# A minibinder interface on a DUF6088 family protein

The binder covers a surface of largely hydrophobic strands, bordered by exposed backbone and a loop that mixes acidic and nonpolar side chains, on a DUF6088 family protein from Bacteroidales. Nothing here is measured: all structures and effects on binding are computed predictions.

Target sequence: MPSIEENILTAIKAKGRGSIFFPSDFTSYGEVKAIGKSLERLTAKGDIIRLARGIYLYPEIDTVLGLGILMPSGKATQL

Starting 80-residue minibinder: SLERYRRLYEGWQSSDQGSVETARLHAATFYSIVKRNPDDPEVKAVMIKYLSSMRSFYEKQGNTEAAEIVDKYLEATKAL

Structure prediction before any mutation:
Amino acid sequence: MPSIEENILTAIKAKGRGSIFFPSDFTSYGEVKAIGKSLERLTAKGDIIRLARGIYLYPEIDTVLGLGILMPSGKATQL
Amino acid sequence: SLERYRRLYEGWQSSDQGSVETARLHAATFYSIVKRNPDDPEVKAVMIKYLSSMRSFYEKQGNTEAAEIVDKYLEATKAL
Repeated sequence: MPSIEENILTAIKAKGRGSIFFPSDFTSYGEVKAIGKSLERLTAKGDIIRLARGIYLYPEIDTVLGLGILMPSGKATQL
Repeated sequence: SLERYRRLYEGWQSSDQGSVETARLHAATFYSIVKRNPDDPEVKAVMIKYLSSMRSFYEKQGNTEAAEIVDKYLEATKAL
């Protein structure tokens, strides 16, 4: 069975890169605490970026500055 | 949808606004929103207003690096 985290990531990918989302978008996926933990783990893994408290981004390639926003995990990604 | 974008802008207002990386990530996100909604002139107009406000904030702060980054996204957004 897919975990809450796996289901959240699948939903985020279905929305497409460049989309933003809030924890409240996932209230049907599980308990508030479990959703929060899932978002923390996805952020730590570099699958998503936390823009601000309670606001997340599924990043895309940045063609304006020529920098790769899509390098979210661990690399000398984005300045 | 416009309400969600306003929440994003308010998130920038509450963030570590002095960080150049924060400026870049928010400006890039506003640009991306317009790119993903090419048939919605109201979205474009609202994002141009948000980006213009961000540029003005950084100019007034004397943060030239952040202001130049935001200006690049503002001009790219206008060109969409």

Each step mutates the baseline, the best design so far. Mutations carry forward only when a step sets a new baseline.

## The strand surface and its edges

Step 1 combines Y5→L, R7→V and T29→L, and is predicted to destabilize the complex greatly. In the baseline, binder R7 rests against target F22, T29 meets target L51, and Y5 grazes target I20. The variant cannot be placed reliably, so its contacts offer no explanation.

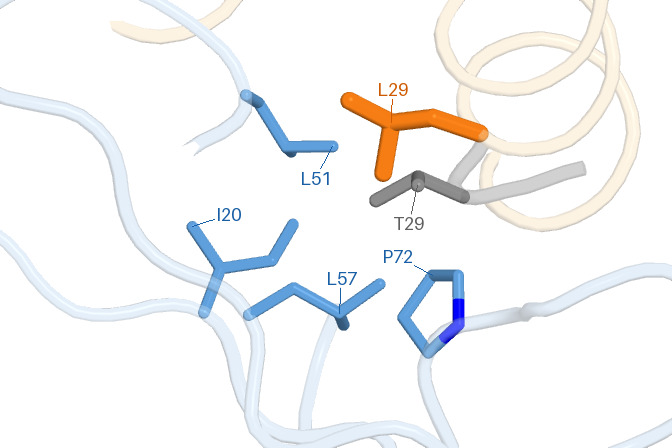
T29→L beside target I20, L51 and L57, with the old side chain gray, the new one orange and target residues blue. Each close-up shows one of several predicted models, with close polar atoms joined by dashes; the text counts only contacts that most of the models share.

In step 2, L25→Y, S32→R and I69→A make predicted binding worse. Binder Y25 reaches target L51 as well as I49, and R32 replaces a hydrogen bond to target E60 with a salt bridge. However, the binder shifts and loses other contacts, including the hydrogen bond from its Y73 to target D62, which may outweigh those gains.

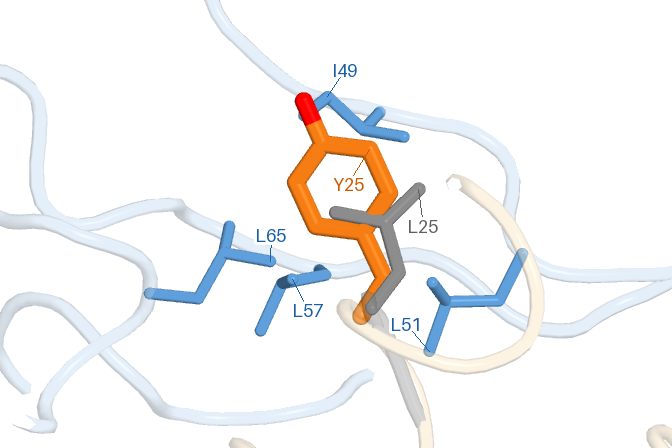
L25→Y beside target I49, L51, L57 and L65.

Step 3, L8→K with R36→H, seems to hurt badly in the model, and no dependable bound arrangement emerges. Lysine brings charge to a position that lay against hydrophobic target I20. Histidine is probably too short to reproduce the hydrogen bonds from binder R36 to the target backbone at K15 and R17.

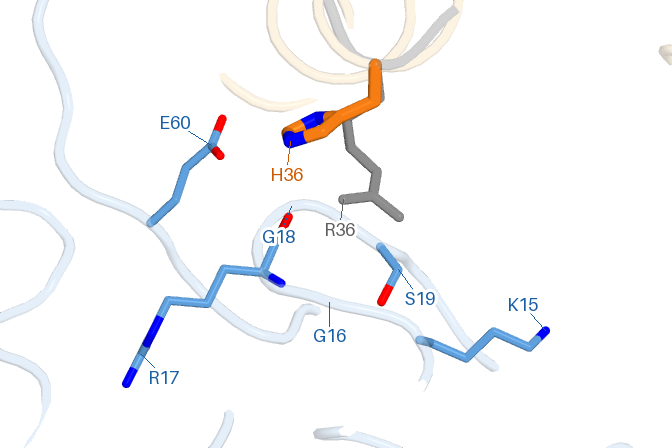
R36→H, overlaid on the earlier design's pose, beside target K15 through S19 and E60.

Step 4 introduces L8→I, R36→M and A76→P, which strongly destabilize the modelled complex. Binder I8 still touches target I20, but M36 cannot donate arginine's hydrogen bonds and keeps only the contact with target G18. Proline loses target V64 and may distort helix 4, and the binder shifts position.

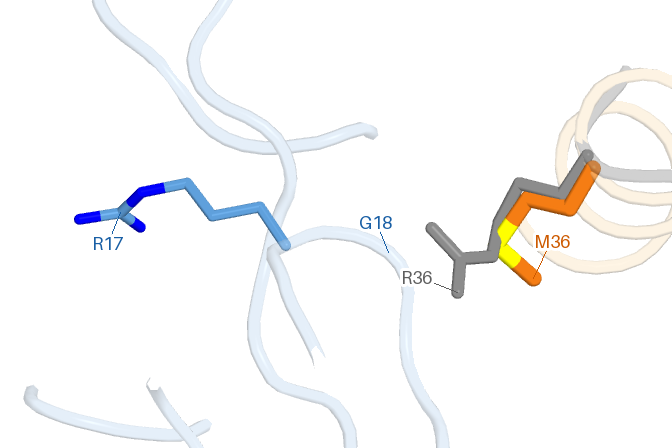
R36→M beside target R17 and G18, with the old binder overlaid on the new pose.

## The acidic loop and neighbouring strands

With A28→F alone in step 5, the binder is expected to bind about as before. Alanine only brushes target I69, whereas phenylalanine lies against target L57, E60, I61, D62 and I69. The broader contact brings no evident benefit, and the baseline keeps alanine.

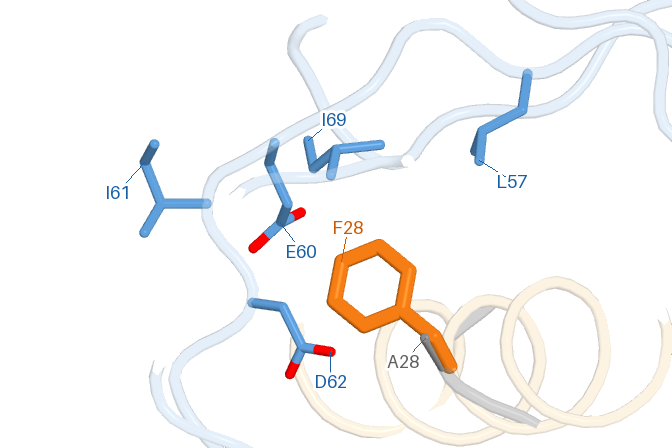
A28→F among target L57, E60, I61, D62 and I69.

Step 6, Y31→R, seems to help predicted binding and sets a new baseline. Both side chains lean on target V64, so the contacts do not explain the gain. A positive charge may simply suit a target loop that carries E60 and D62.

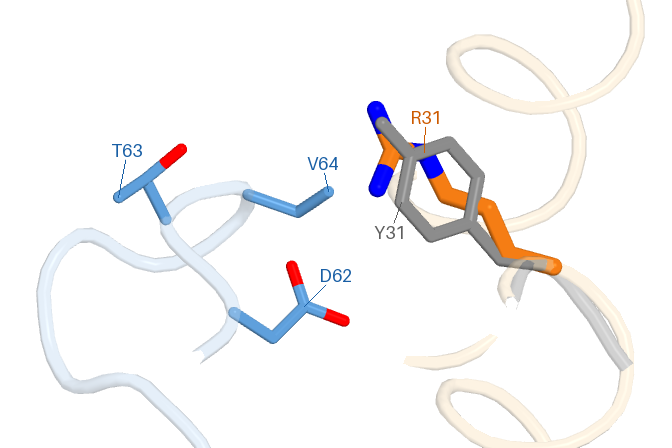
Y31→R beside target D62, T63 and V64.

Step 7 applies R7→M, T29→Q and R31→I, and the computed complex is far less stable. Binder M7 retains target F22 and I31 retains target V64, while position 29 trades target L51 for I20 and L57. Plausible costs are a polar amide on hydrophobic surface and the removal of positive charges.

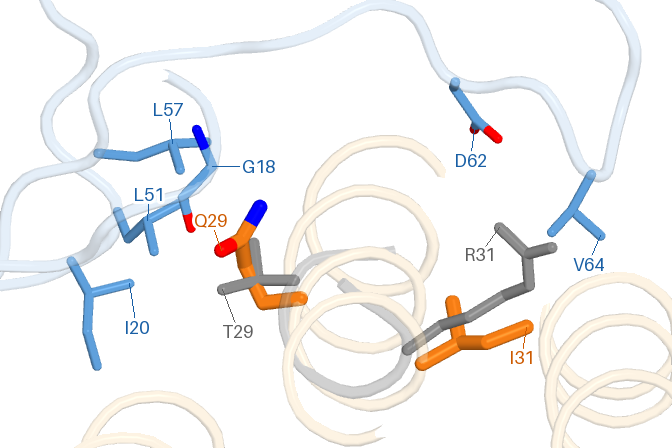
T29→Q and R31→I with target I20, L51, L57, D62 and V64.

In step 8, L8→N and R31→L make predicted binding much worse, leaving the binder's placement uncertain. Asparagine is a poor chemical match for target I20, and leucine removes the arginine favored in step 6. Either could contribute.

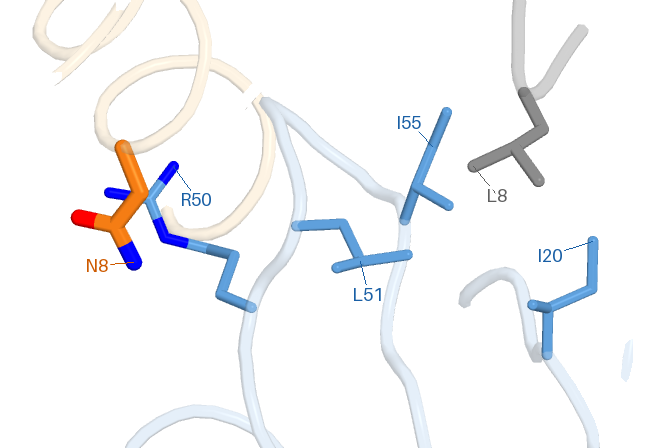
L8→N, overlaid on the earlier design's pose, near target I20, L51 and I55.

## The rim and the polar contacts

Step 9, S15→T with M47→V, appears to help in the model and becomes the baseline. Binder T15 gains a contact with target A52, while position 47 has no stable contact before or after. Binder H26 and S32 gain hydrogen bonds to the target backbone at L51 and G18, respectively, although R36 loses one to target S19. Better seating is plausible, but neither mutation is tested alone.

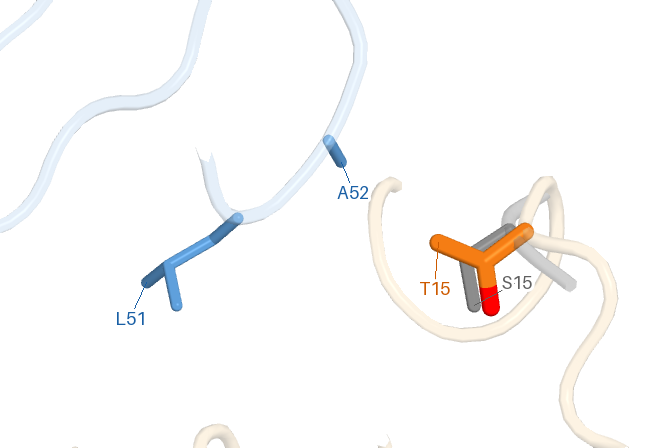
S15→T beside target L51 and A52.

Step 10 combines R4→A, T29→K and Y73→N, and is predicted to destabilize the complex severely, with no trustworthy pose. Alanine cannot supply the salt bridge from binder R4 to target D25 or its hydrogen bond to the target I20 backbone. Lysine introduces charge near target L51, and asparagine lacks the ring that covered target D62, V64 and L65.

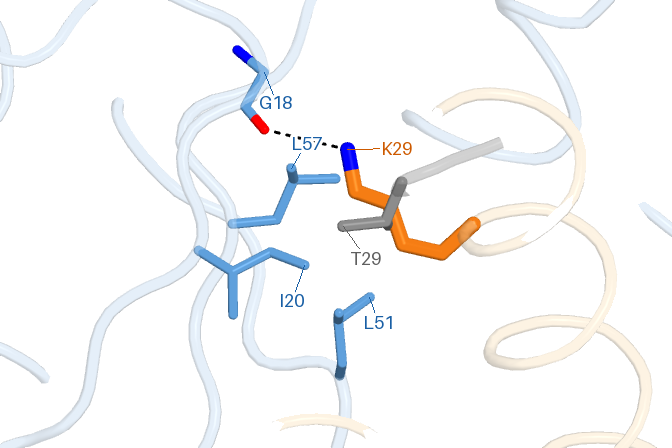
T29→K near target G18, I20, L51 and L57.

In step 12's predecessor, step 11, R7→Y and R36→E are expected to weaken binding greatly. Binder Y7 preserves the contact with target F22. E36, however, loses the hydrogen bonds to the target backbone at K15 and R17 and sits near target E60, where like charges probably repel.

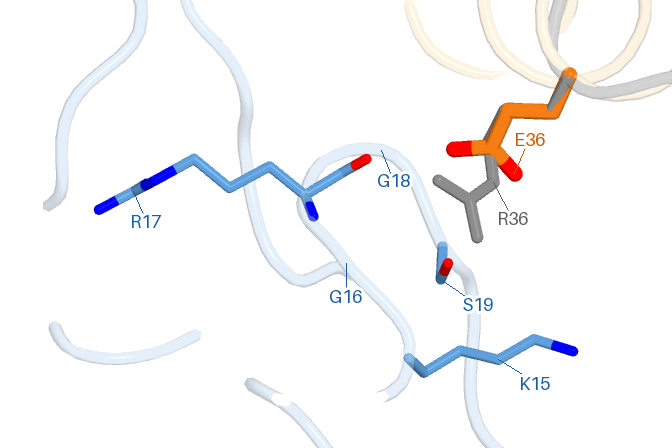
R36→E beside target K15 through S19.

Step 12, with R4→V, R24→L and Y73→E, seems to hurt modelled binding. Binder V4 touches target I20 and F22 without arginine's polar bonds, and E73 makes no lasting contact. The binder shifts, with position 24 moving from target L65 to G66, L67 and L70. The new packing apparently fails to repay the losses.

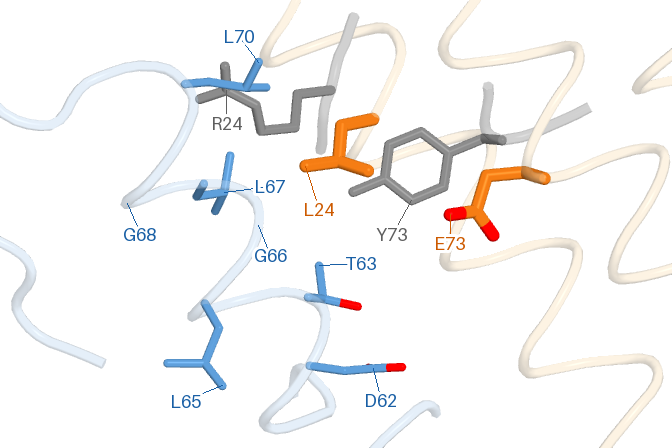
R24→L and Y73→E with target D62, L65, G66, L67 and L70.

## Helix 2 and its surroundings

Step 13 introduces H26→F, A28→F and F57→Y, which stabilize the predicted complex and enter the baseline. Binder F26 stays against target L51 without histidine's hydrogen bond, F28 covers target L57, E60, D62 and I69, and Y57 has no persistent target contact. Binder R24 gains hydrogen bonds to the target backbone at G66 and L67. Because A28→F alone is neutral in step 5, the gain probably involves the other mutations or the altered background.

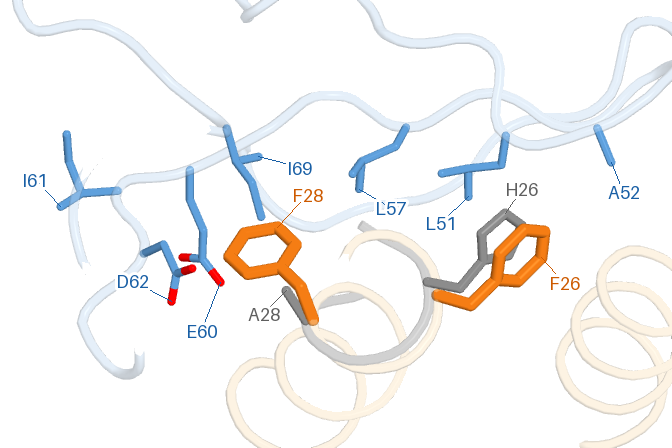
A28→F and H26→F with target L51, L57, E60, D62 and I69.

In step 14, binder mutations G18→S and E75→K leave predicted binding essentially unchanged and are not kept. Neither position engages the target consistently before or after, which fits the result, though binder L25 loses touch with target I69.

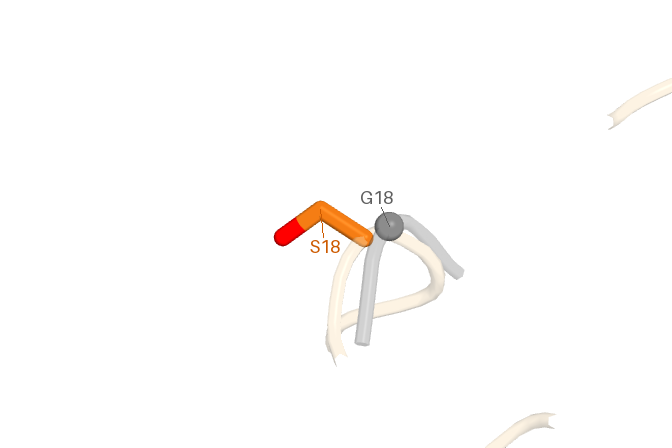
Binder G18→S, with no target residue near enough to draw.

Step 15, R4→L with F28→Y, appears very harmful in the model. Binder Y28 keeps the ring's contacts and adds a hydrogen bond to the target E60 backbone. L4 retains target F22 but forfeits the polar bonds to target I20 and D25, and binder R24 loses its salt bridge to target D62. These losses likely dominate.

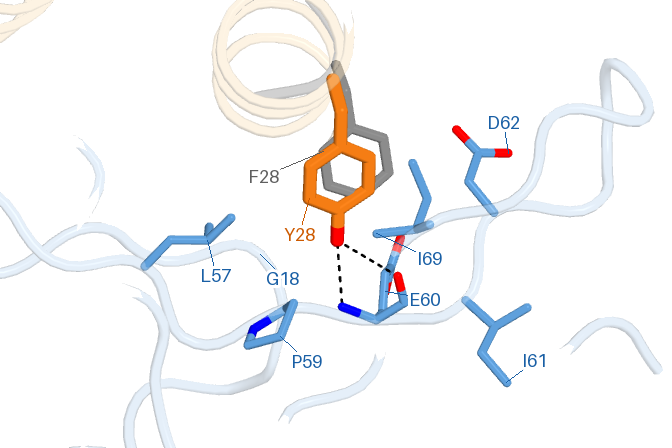
F28→Y among target L57, E60, D62 and I69.

Step 16 applies L8→F, L25→S and F28→W, and sharply destabilizes the computed complex. Binder F8 extends to target L51 and I55, but the small, polar S25 gives up target I49 and I69. W28 trades target D62 for G18, and binder R24 again loses its salt bridge. The larger rings may unsettle the fit.

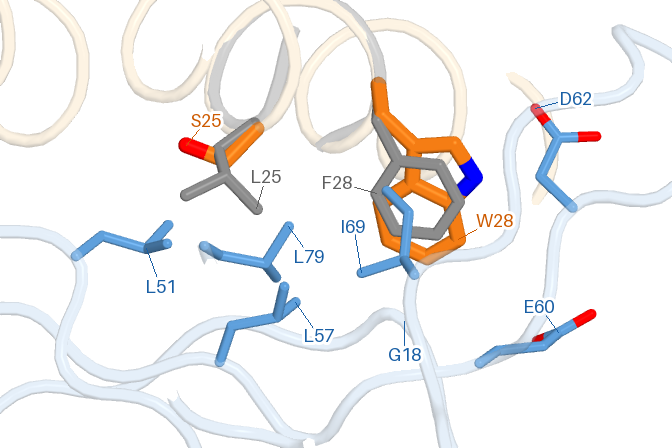
F28→W and L25→S with target G18, L57, E60, I69 and L79.

## The flanks of the site

In step 17, L8→I and R36→Y make expected binding far weaker. Binder I8 maintains contact with target I20, while Y36 hydrogen-bonds to target E60 instead of the K15 and R17 backbone. Losing arginine is a likely cause, as in step 4, but both steps also contain L8→I.

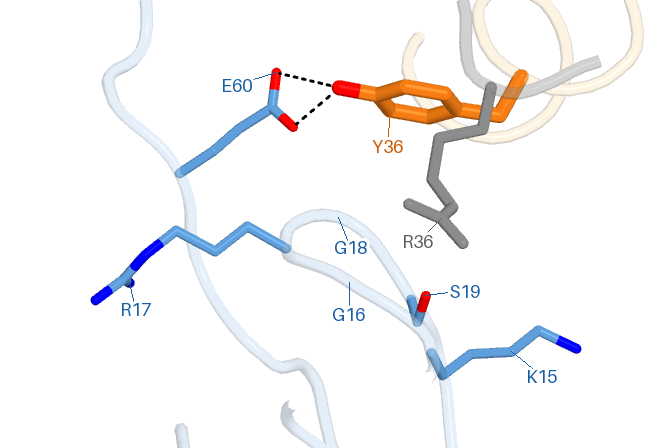
R36→Y near target K15, R17 and E60.

Step 18, with Q17→L, E21→K and V46→L, seems to help predicted binding and sets a new baseline. Binder E21 only rested against target L79; K21 keeps that contact and hydrogen-bonds to target T77 and the Q78 backbone. Binder L17 and L46 make no sustained target contact, so lysine offers the most direct explanation, although its effect is not isolated.

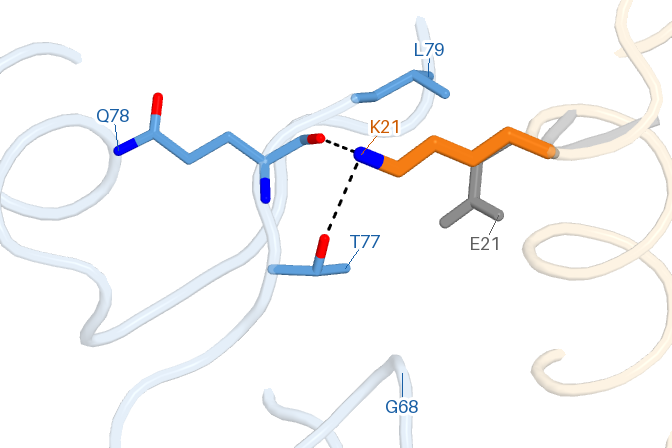
E21→K beside target T77, Q78 and L79.

## The whole interface

The step 18 design is the best overall and is predicted to bind far better than the start, with a confidently modelled interface. It carries S15→T, Q17→L, E21→K, H26→F, A28→F, Y31→R, V46→L, M47→V and F57→Y.

Final sequence: SLERYRRLYEGWQSTDLGSVKTARLFAFTFRSIVKRNPDDPEVKALVIKYLSSMRSYYEKQGNTEAAEIVDKYLEATKAL

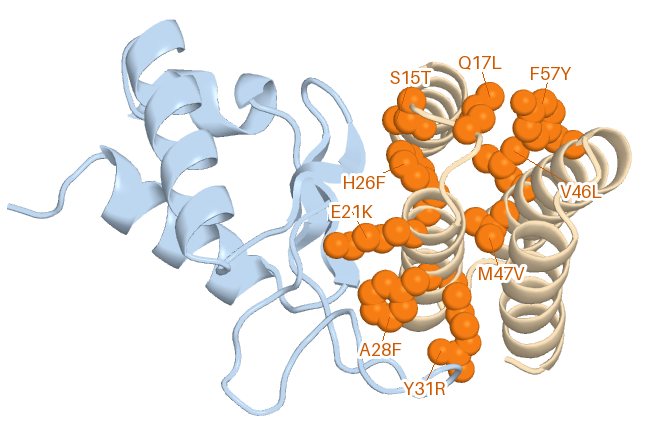
The final complex, with the target pale blue, the binder pale orange and side chains that differ from the start as orange spheres.

The predictions favor a largely nonpolar centre, with binder L25, F26, F28 and a compact T29 covering target I49, L51, L57 and I69, and binder Y73 lying against target D62, V64 and L65. Around it they favor long, basic binder side chains: R4 at target D25, R36 at the target K15 and R17 backbone, R24 and R31 along the acidic loop, and K21 at target T77 and Q78. Of these, only R31 shows a benefit in isolation.

They disfavor variants that replace binder R4, L8, R36 or Y73, enlarge T29, shrink L25 to serine, or place negative charge near target E60, although each warning rests on combined mutations. Extra packing appears to be a poor trade when it costs the surrounding salt bridges and hydrogen bonds.